The target is the bacterial enzyme cyclic pyranopterin monophosphate synthase.

Target sequence: MSKLTHINQNGNAHMVDVSGKAITTRTASAVGYVSMQAETLQLIVDGGHKKGDVFATARIAGIQAAKKCADLIPLCHPLALTSIRVELTPNIELQRVDIETFCKLDGKTGVEMEALTAASVTALTLYDMCKAVDKTMEISGIKVSEKRGGKSDW

Starting binder sequence: MTYRERLRALWIEEVERQRANLARLAAERGVPVPPDATLAEVVAALRAAGVPLDPADTQALREDFTRLYQ

In silico complex, binder last:
Amino acid sequence: MSKLTHINQNGNAHMVDVSGKAITTRTASAVGYVSMQAETLQLIVDGGHKKGDVFATARIAGIQAAKKCADLIPLCHPLALTSIRVELTPNIELQRVDIETFCKLDGKTGVEMEALTAASVTALTLYDMCKAVDKTMEISGIKVSEKRGGKSDW
Amino acid sequence: MTYRERLRALWIEEVERQRANLARLAAERGVPVPPDATLAEVVAALRAAGVPLDPADTQALREDFTRLYQ
Repeated sequence: MSKLTHINQNGNAHMVDVSGKAITTRTASAVGYVSMQAETLQLIVDGGHKKGDVFATARIAGIQAAKKCADLIPLCHPLALTSIRVELTPNIELQRVDIETFCKLDGKTGVEMEALTAASVTALTLYDMCKAVDKTMEISGIKVSEKRGGKSDW
Repeated sequence: MTYRERLRALWIEEVERQRANLARLAAERGVPVPPDATLAEVVAALRAAGVPLDPADTQALREDFTRLYQ
């Protein structure tokens, strides 16, 4: 039976000790999406919301969130990520904006929490920028899509 | 600080992070770059030397990113 690694023998939370692990290249990707009305999505695509500013603002917010993950998730290690990528893609057919994030470092711990945090804050920022014109939006589908370089790749 | 000034500051910070990471890569690969090289200059030097670059490492040079600096 797997053991919760953030809980010590006394049942108290603690950070996982990674001092004995090898340094490897570790990557993770996360995905999510923001569903919206077709009219709202069309405004983004046609530049009615100054399309460049909307996506660029959400992208930099996600990048910052990846850097600040340990400030938000109390038991995550502070990490110096070497690569952070945030992509936002309009999906007309499904009436949403698709989000994909990617984080990489050379280090001793995985970066899936950083990728998840980046995706989440990217979605929140997109929501914030569009909420005046669309009150029906939903943030959905936040999950890890790929993880590499650790003991349990997947 | 205005909305645009805040975004510009975040963009400048990310540009410097990417520049520092790529400058370290250049040093590891023996590619000479001046100590005051911009991100674009480091990228150009690495490409001229045939070092493959991950698009995530040059994201701040994208046109939609640089628009925030304006």

All structures and mutational effects described here come from computation, and none has been measured experimentally.

## Design 1: Y3R/A56Y

Binder Y3, in helix 1, only grazes target T57 and M129, while binder A56, in helix 3, packs against target R85 and F102. With Y3R/A56Y, predicted binding holds about steady. R3 still grazes M129, and Y56 keeps R85 but loses F102. Elsewhere, binder Y69 gains contact with target A56 and I60, and binder E14 leaves I60. Gains and losses may cancel, and the starting design remains the running best.

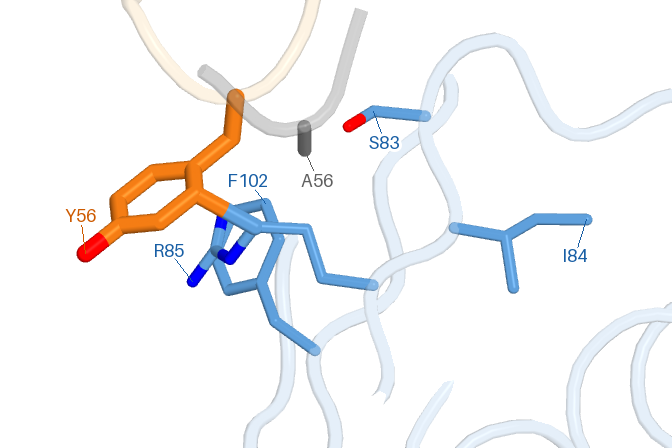
A56Y beside target S83, I84, R85 and F102, with the old side chain in gray, the new one in orange and target residues in blue. Only one of the repeated predictions is pictured each time, with dashes for its possible hydrogen bonds; only those that persist from model to model count as bonds in the text.

## Design 2: L7F/D64V

Binder L7, in helix 1, packs against target T57, and binder D64, in helix 4, forms a salt bridge with target R59. The L7F/D64V variant is predicted to bind far less strongly than the running best. No reliable bound arrangement emerges. Phenylalanine may crowd the target helix, and valine cannot pair with arginine, but the effects cannot be separated.

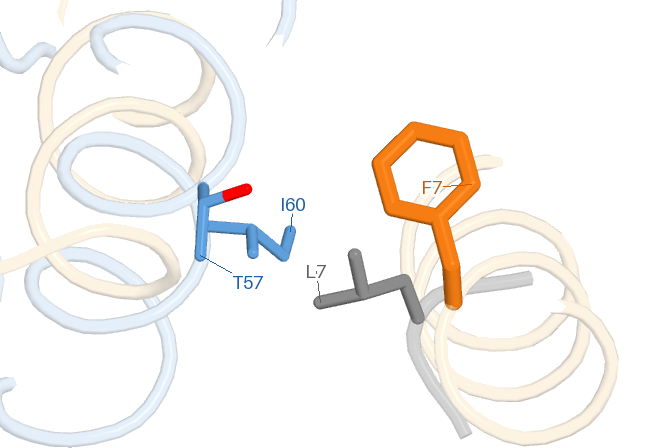
L7F near target T57 and I60, with the variant overlaid on the earlier design's pose.

## Design 3: F65Y

Binder F65, in helix 4, lies against target R59, I60 and I63. Following F65Y, the target is expected to be bound better than by the running best. Y65 keeps R59 and hydrogen-bonds to target E87, while binder W11 picks up I60 and the salt bridge from binder D64 disappears. The added hydroxyl plausibly suits the charged edge of this hydrophobic patch in the present pose. F65Y is carried forward.

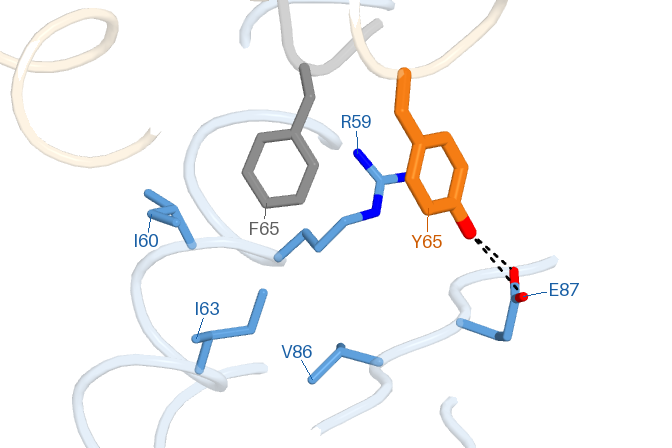
F65Y among target R59, I60, I63, V86 and E87.

## Design 4: R17W/A27R

Both positions lie in binder helix 1. R17 packs against target I84 and the like-charged K67 and hydrogen-bonds to the backbone of L81 and T82; A27 has no stable target contact. The computed outcome of R17W/A27R is a loss in target engagement. W17 packs against K67, L81 and I84 without the hydrogen bonds, and R27 makes no lasting contact. The binder shifts, gaining salt bridges to target R85 but losing contacts with target D53, I60 and F102. These changes do not identify which mutation is responsible.

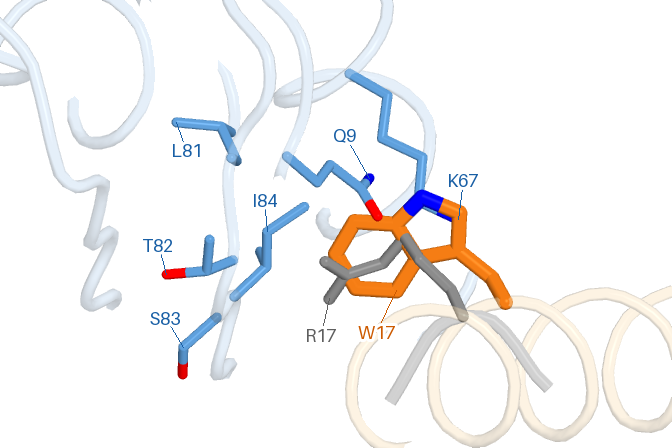
R17W with target Q9, K67 and L81 through I84.

## Design 5: E14P/P55L

Binder E14, in helix 1, touches target I63 and forms a salt bridge with K67. Binder P55, in helix 3, has no persistent contact. E14P/P55L makes predicted affinity fall sharply. The complex cannot be modelled with confidence. Proline removes the charge and probably distorts helix 1, although P55L may also contribute.

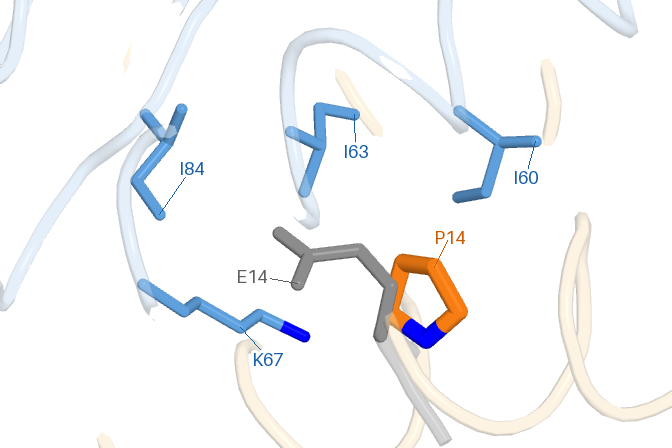
E14P near target I60, I63, K67 and I84, with the variant superimposed on the earlier design's pose.

## Design 6: R17I

This mutation replaces binder R17 alone, which spans target K67, I84 and the backbone of L81 and T82. With R17I, predicted binding deteriorates greatly. No dependable pose is found. The short, branched isoleucine probably lacks the reach to bridge the target's helix and strand, and it offers no side-chain hydrogen bonds in compensation.

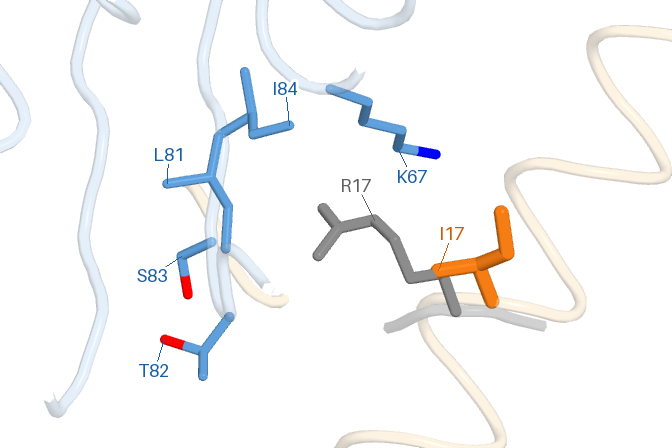
R17I beside target K67 and L81 through I84.

## Design 7: L7Q/N21Y

In binder helix 1, L7 rests on target T57, while N21 packs against target T82 and hydrogen-bonds to its backbone. The L7Q/N21Y variant is computed to bind much more weakly than the running best. Its placement on the target is uncertain. Glutamine makes a hydrophobic contact polar, and tyrosine may be too long to reproduce the asparagine's hydrogen bond; either could account for the loss.

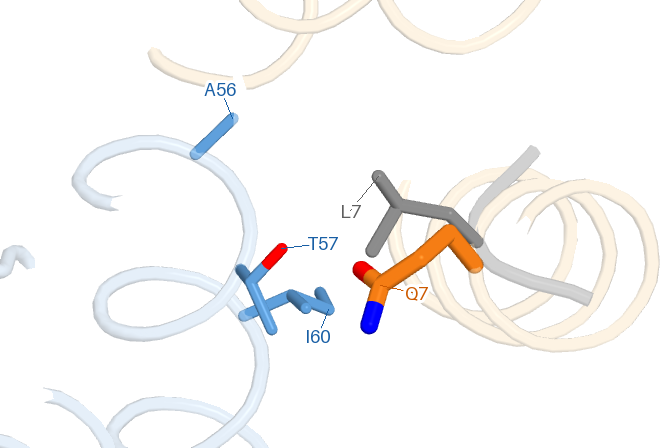
L7Q near target A56, T57 and I60.

## Design 8: Y3N/Y69L

In the running best, binder Y3 packs against target D53 and T57 and hydrogen-bonds to T57. Binder Y69, in helix 4, packs against target A56 and hydrogen-bonds to its backbone and to target R59. Following Y3N/Y69L, the target is expected to be bound less well. Neither new residue holds a contact, and the salt bridge from binder R4 to target D53 is lost. The shorter side chains apparently fail to reach the target helix.

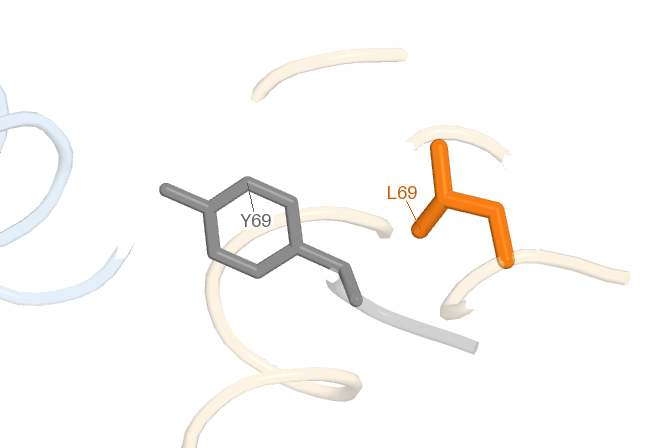
Y69L, with the old binder overlaid on the new pose and no target residue near enough to be drawn.

## Design 9: W11V/R17W

Binder W11, in helix 1, packs against target I60, and binder R17 still contacts target K67, L81, T82 and I84. The predicted outcome of W11V/R17W is an improvement in target engagement. V11 retains I60, and W17 covers K67, L81 and I84 without a positive charge next to the lysine. The pose shifts, bringing binder Y3, L7 and E14 against target M129, D53 and I60, respectively. Since R17W also occurs in the weaker design 4, context seems to matter: the smaller V11 may let helix 1 settle with tryptophan at 17. Both mutations are carried forward.

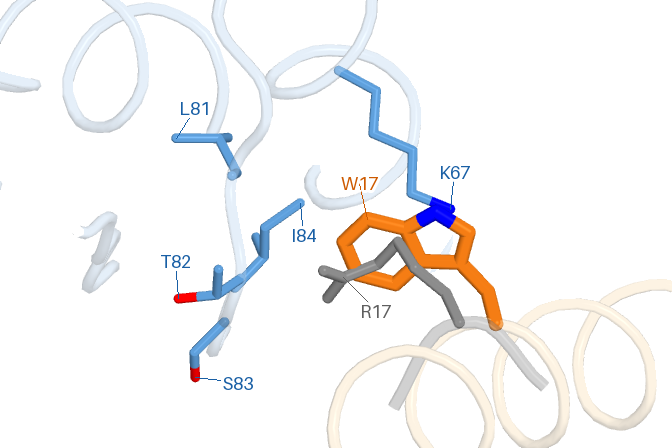
R17W against target K67 and L81 through I84.

## Design 10: L7E/D57W

Binder L7 now packs against target D53, A56 and T57, and binder D57, in helix 3, pairs with target R85. L7E/D57W lowers predicted affinity steeply. No credible binding mode results. Glutamate would put a negative charge next to target D53, while tryptophan removes an acid facing the target's basic strand residues. Both are plausible causes.

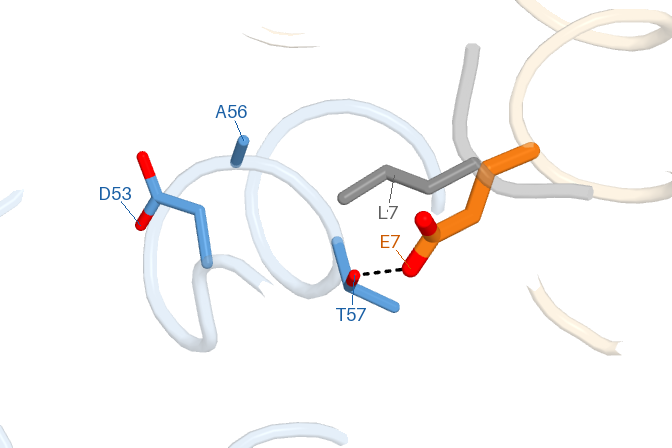
L7E beside target D53, A56 and T57.

## Design 11: A60F/E63P

Binder A60, in helix 3, touches target R59, while binder E63, at the start of helix 4, has no stable contact. With A60F/E63P, predicted binding improves. F60 packs against target I63, and P63 stays off the target. As the binder shifts, W17 extends to target T82 and S83, and E14 hydrogen-bonds to target Q64. The ring probably buries more hydrophobic surface, and proline may stabilize the start of the helix, but neither is tested alone. Both are retained.

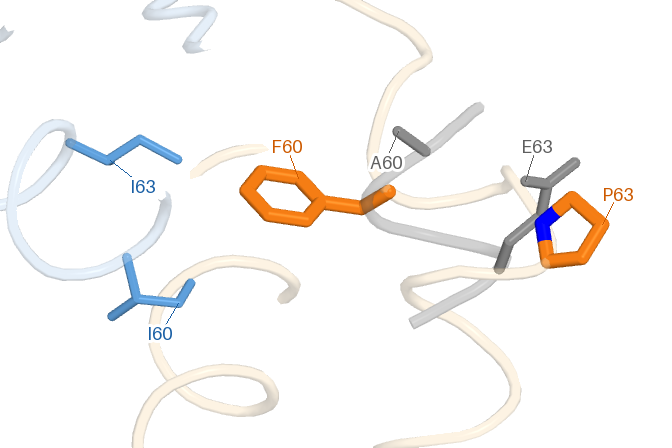
A60F/E63P near target I60 and I63, with the old binder overlaid on the new pose.

## Design 12: A56Q/D57T

Binder A56 packs against target R85 and F102. Its neighbor D57 now hydrogen-bonds to target S83 and forms a salt bridge with K104. The A56Q/D57T variant is predicted to bind far less strongly than the running best. Q56 keeps the alanine's partners, but T57 only brushes S83, and binder Q18 loses its hydrogen bonds to target T82 and S83. Loss of this polar network is the likelier cause, especially as position 56 accepts tyrosine in design 1.

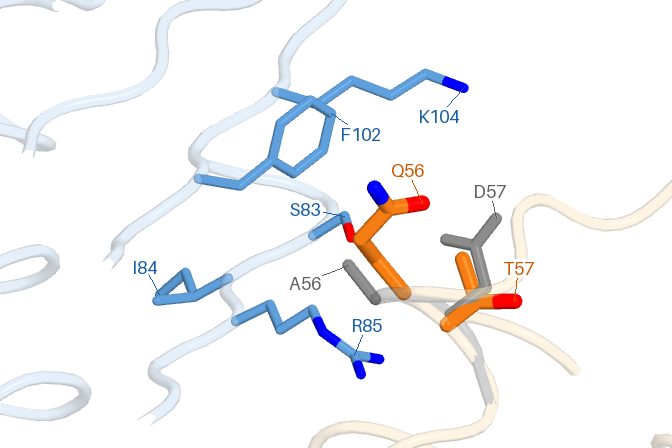
A56Q/D57T against target S83, I84, R85, F102 and K104.

## Design 13: L7M/W17L

Binder L7 rests on target D53, A56 and T57, and binder W17 covers target K67 and L81 through I84. Following L7M/W17L, the target is expected to be bound far less well. M7 remains packed, trading D53 for I60, but L17 merely grazes K67, and binder Q18 again loses its hydrogen bonds. Together with R17I, this suggests that a medium-sized aliphatic residue cannot fill the site at position 17.

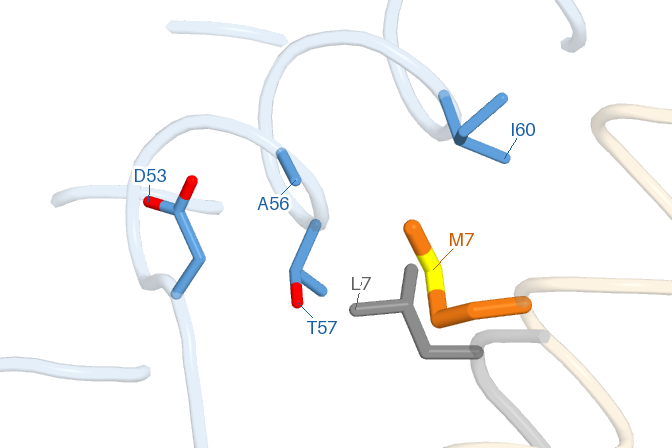
L7M among target D53, A56, T57 and I60.

## Design 14: E13R/Q59R

Binder E13, in helix 1, makes marginal contact with target Q64. Binder Q59, in helix 3, packs against target R85 and hydrogen-bonds to the I84 backbone. The computed outcome of E13R/Q59R is essentially no change in target engagement. R13 holds no contact. The new binder R59 gains a salt bridge with target E87, but gives up the backbone bond and approaches the like-charged target R59. These effects may offset one another, and the running best stays.

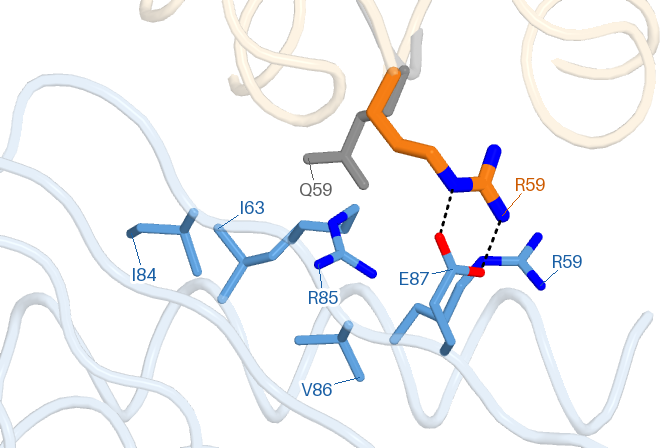
Q59R with target R59, I63 and I84 through E87.

## Design 15: E14S/A27L

Binder E14 packs against target I60 and I63, hydrogen-bonds to Q64 and pairs with K67, whereas binder A27 has no steady partner. E14S/A27L makes predicted affinity fall. S14 hydrogen-bonds to Q64 and K67 but loses the packing and the salt bridge, and L27 gains nothing. Glutamate's length and charge therefore both appear useful here.

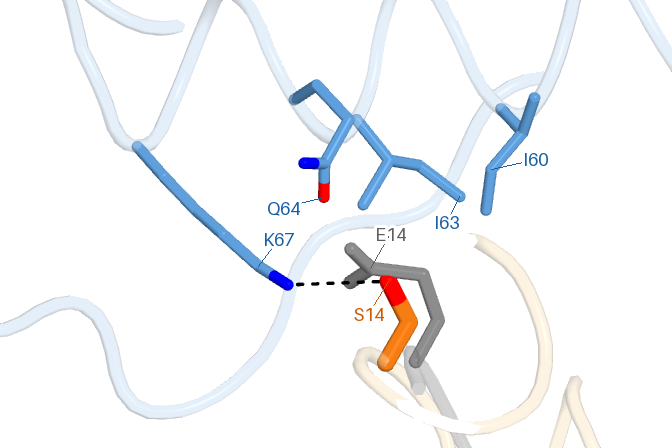
E14S beside target I60, I63, Q64 and K67.

## Design 16: A27R/Y65F

Binder A27 remains off the interface, and binder Y65 now packs against and hydrogen-bonds to target R59, without its earlier bond to E87. With A27R/Y65F, predicted binding improves. F65 packs against R59 and I60, and binder R67 gains contact with target G52. R27 has no stable target contact, so any contribution from it is unexplained. The reversal of design 3 suggests that, after the intervening pose shifts, hydrophobic packing is worth more than the hydroxyl. Both mutations are kept.

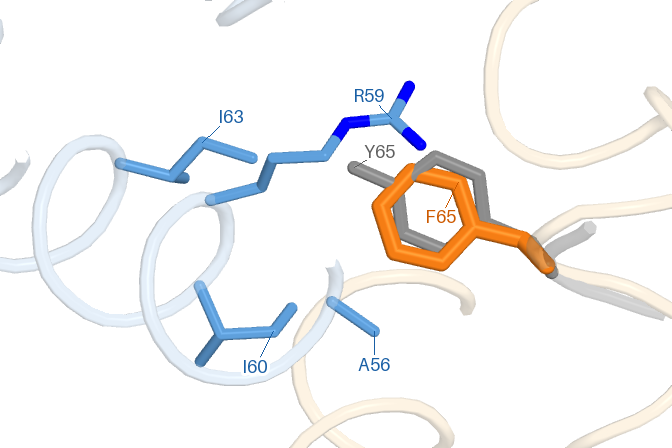
Y65F among target A56, R59, I60 and I63.

## What the predictions favor

Design 16 is the best overall, with a confidently modelled interface and far better predicted binding than the start. Its net mutations are W11V/R17W/A27R/A60F/E63P.

Final binder sequence: MTYRERLRALVIEEVEWQRANLARLARERGVPVPPDATLAEVVAALRAAGVPLDPADTQFLRPDFTRLYQ

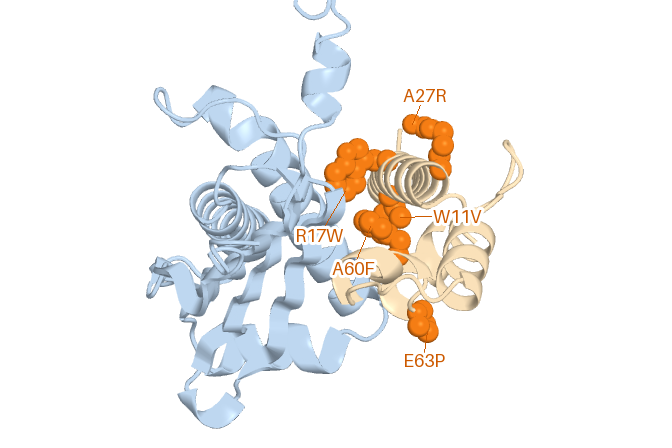
The final complex, with the target in pale blue, the binder in pale orange and side chains that differ from the start as orange spheres.

Along the target helix from D53 to I63, the predictions favor hydrophobic coverage by binder Y3, L7, V11, F60 and F65. Every design that replaces L7 fares far worse, though always with a second mutation. Position 65 suits an aromatic ring, with the value of a hydroxyl depending on the pose.

Around target K67 and L81 through I84, binder position 17 needs a long or broad side chain, with tryptophan favored in combination with V11. Binder E14 supplies an acid for K67, and the amides of binder Q18 and N21 hydrogen-bond to the target backbone at T82. On the neighboring strand surface, binder D54 and D57 complement target K104, while binder A56 packs against R85 and F102.

The predictions argue against isoleucine or leucine at binder position 17, proline or serine at 14, loss of the acid at 57, and shortening both tyrosines at 3 and 69. A new salt bridge beside a like charge, as at position 59, brings no evident gain. Most of these preferences are inferred from paired mutations and may change when the pose shifts.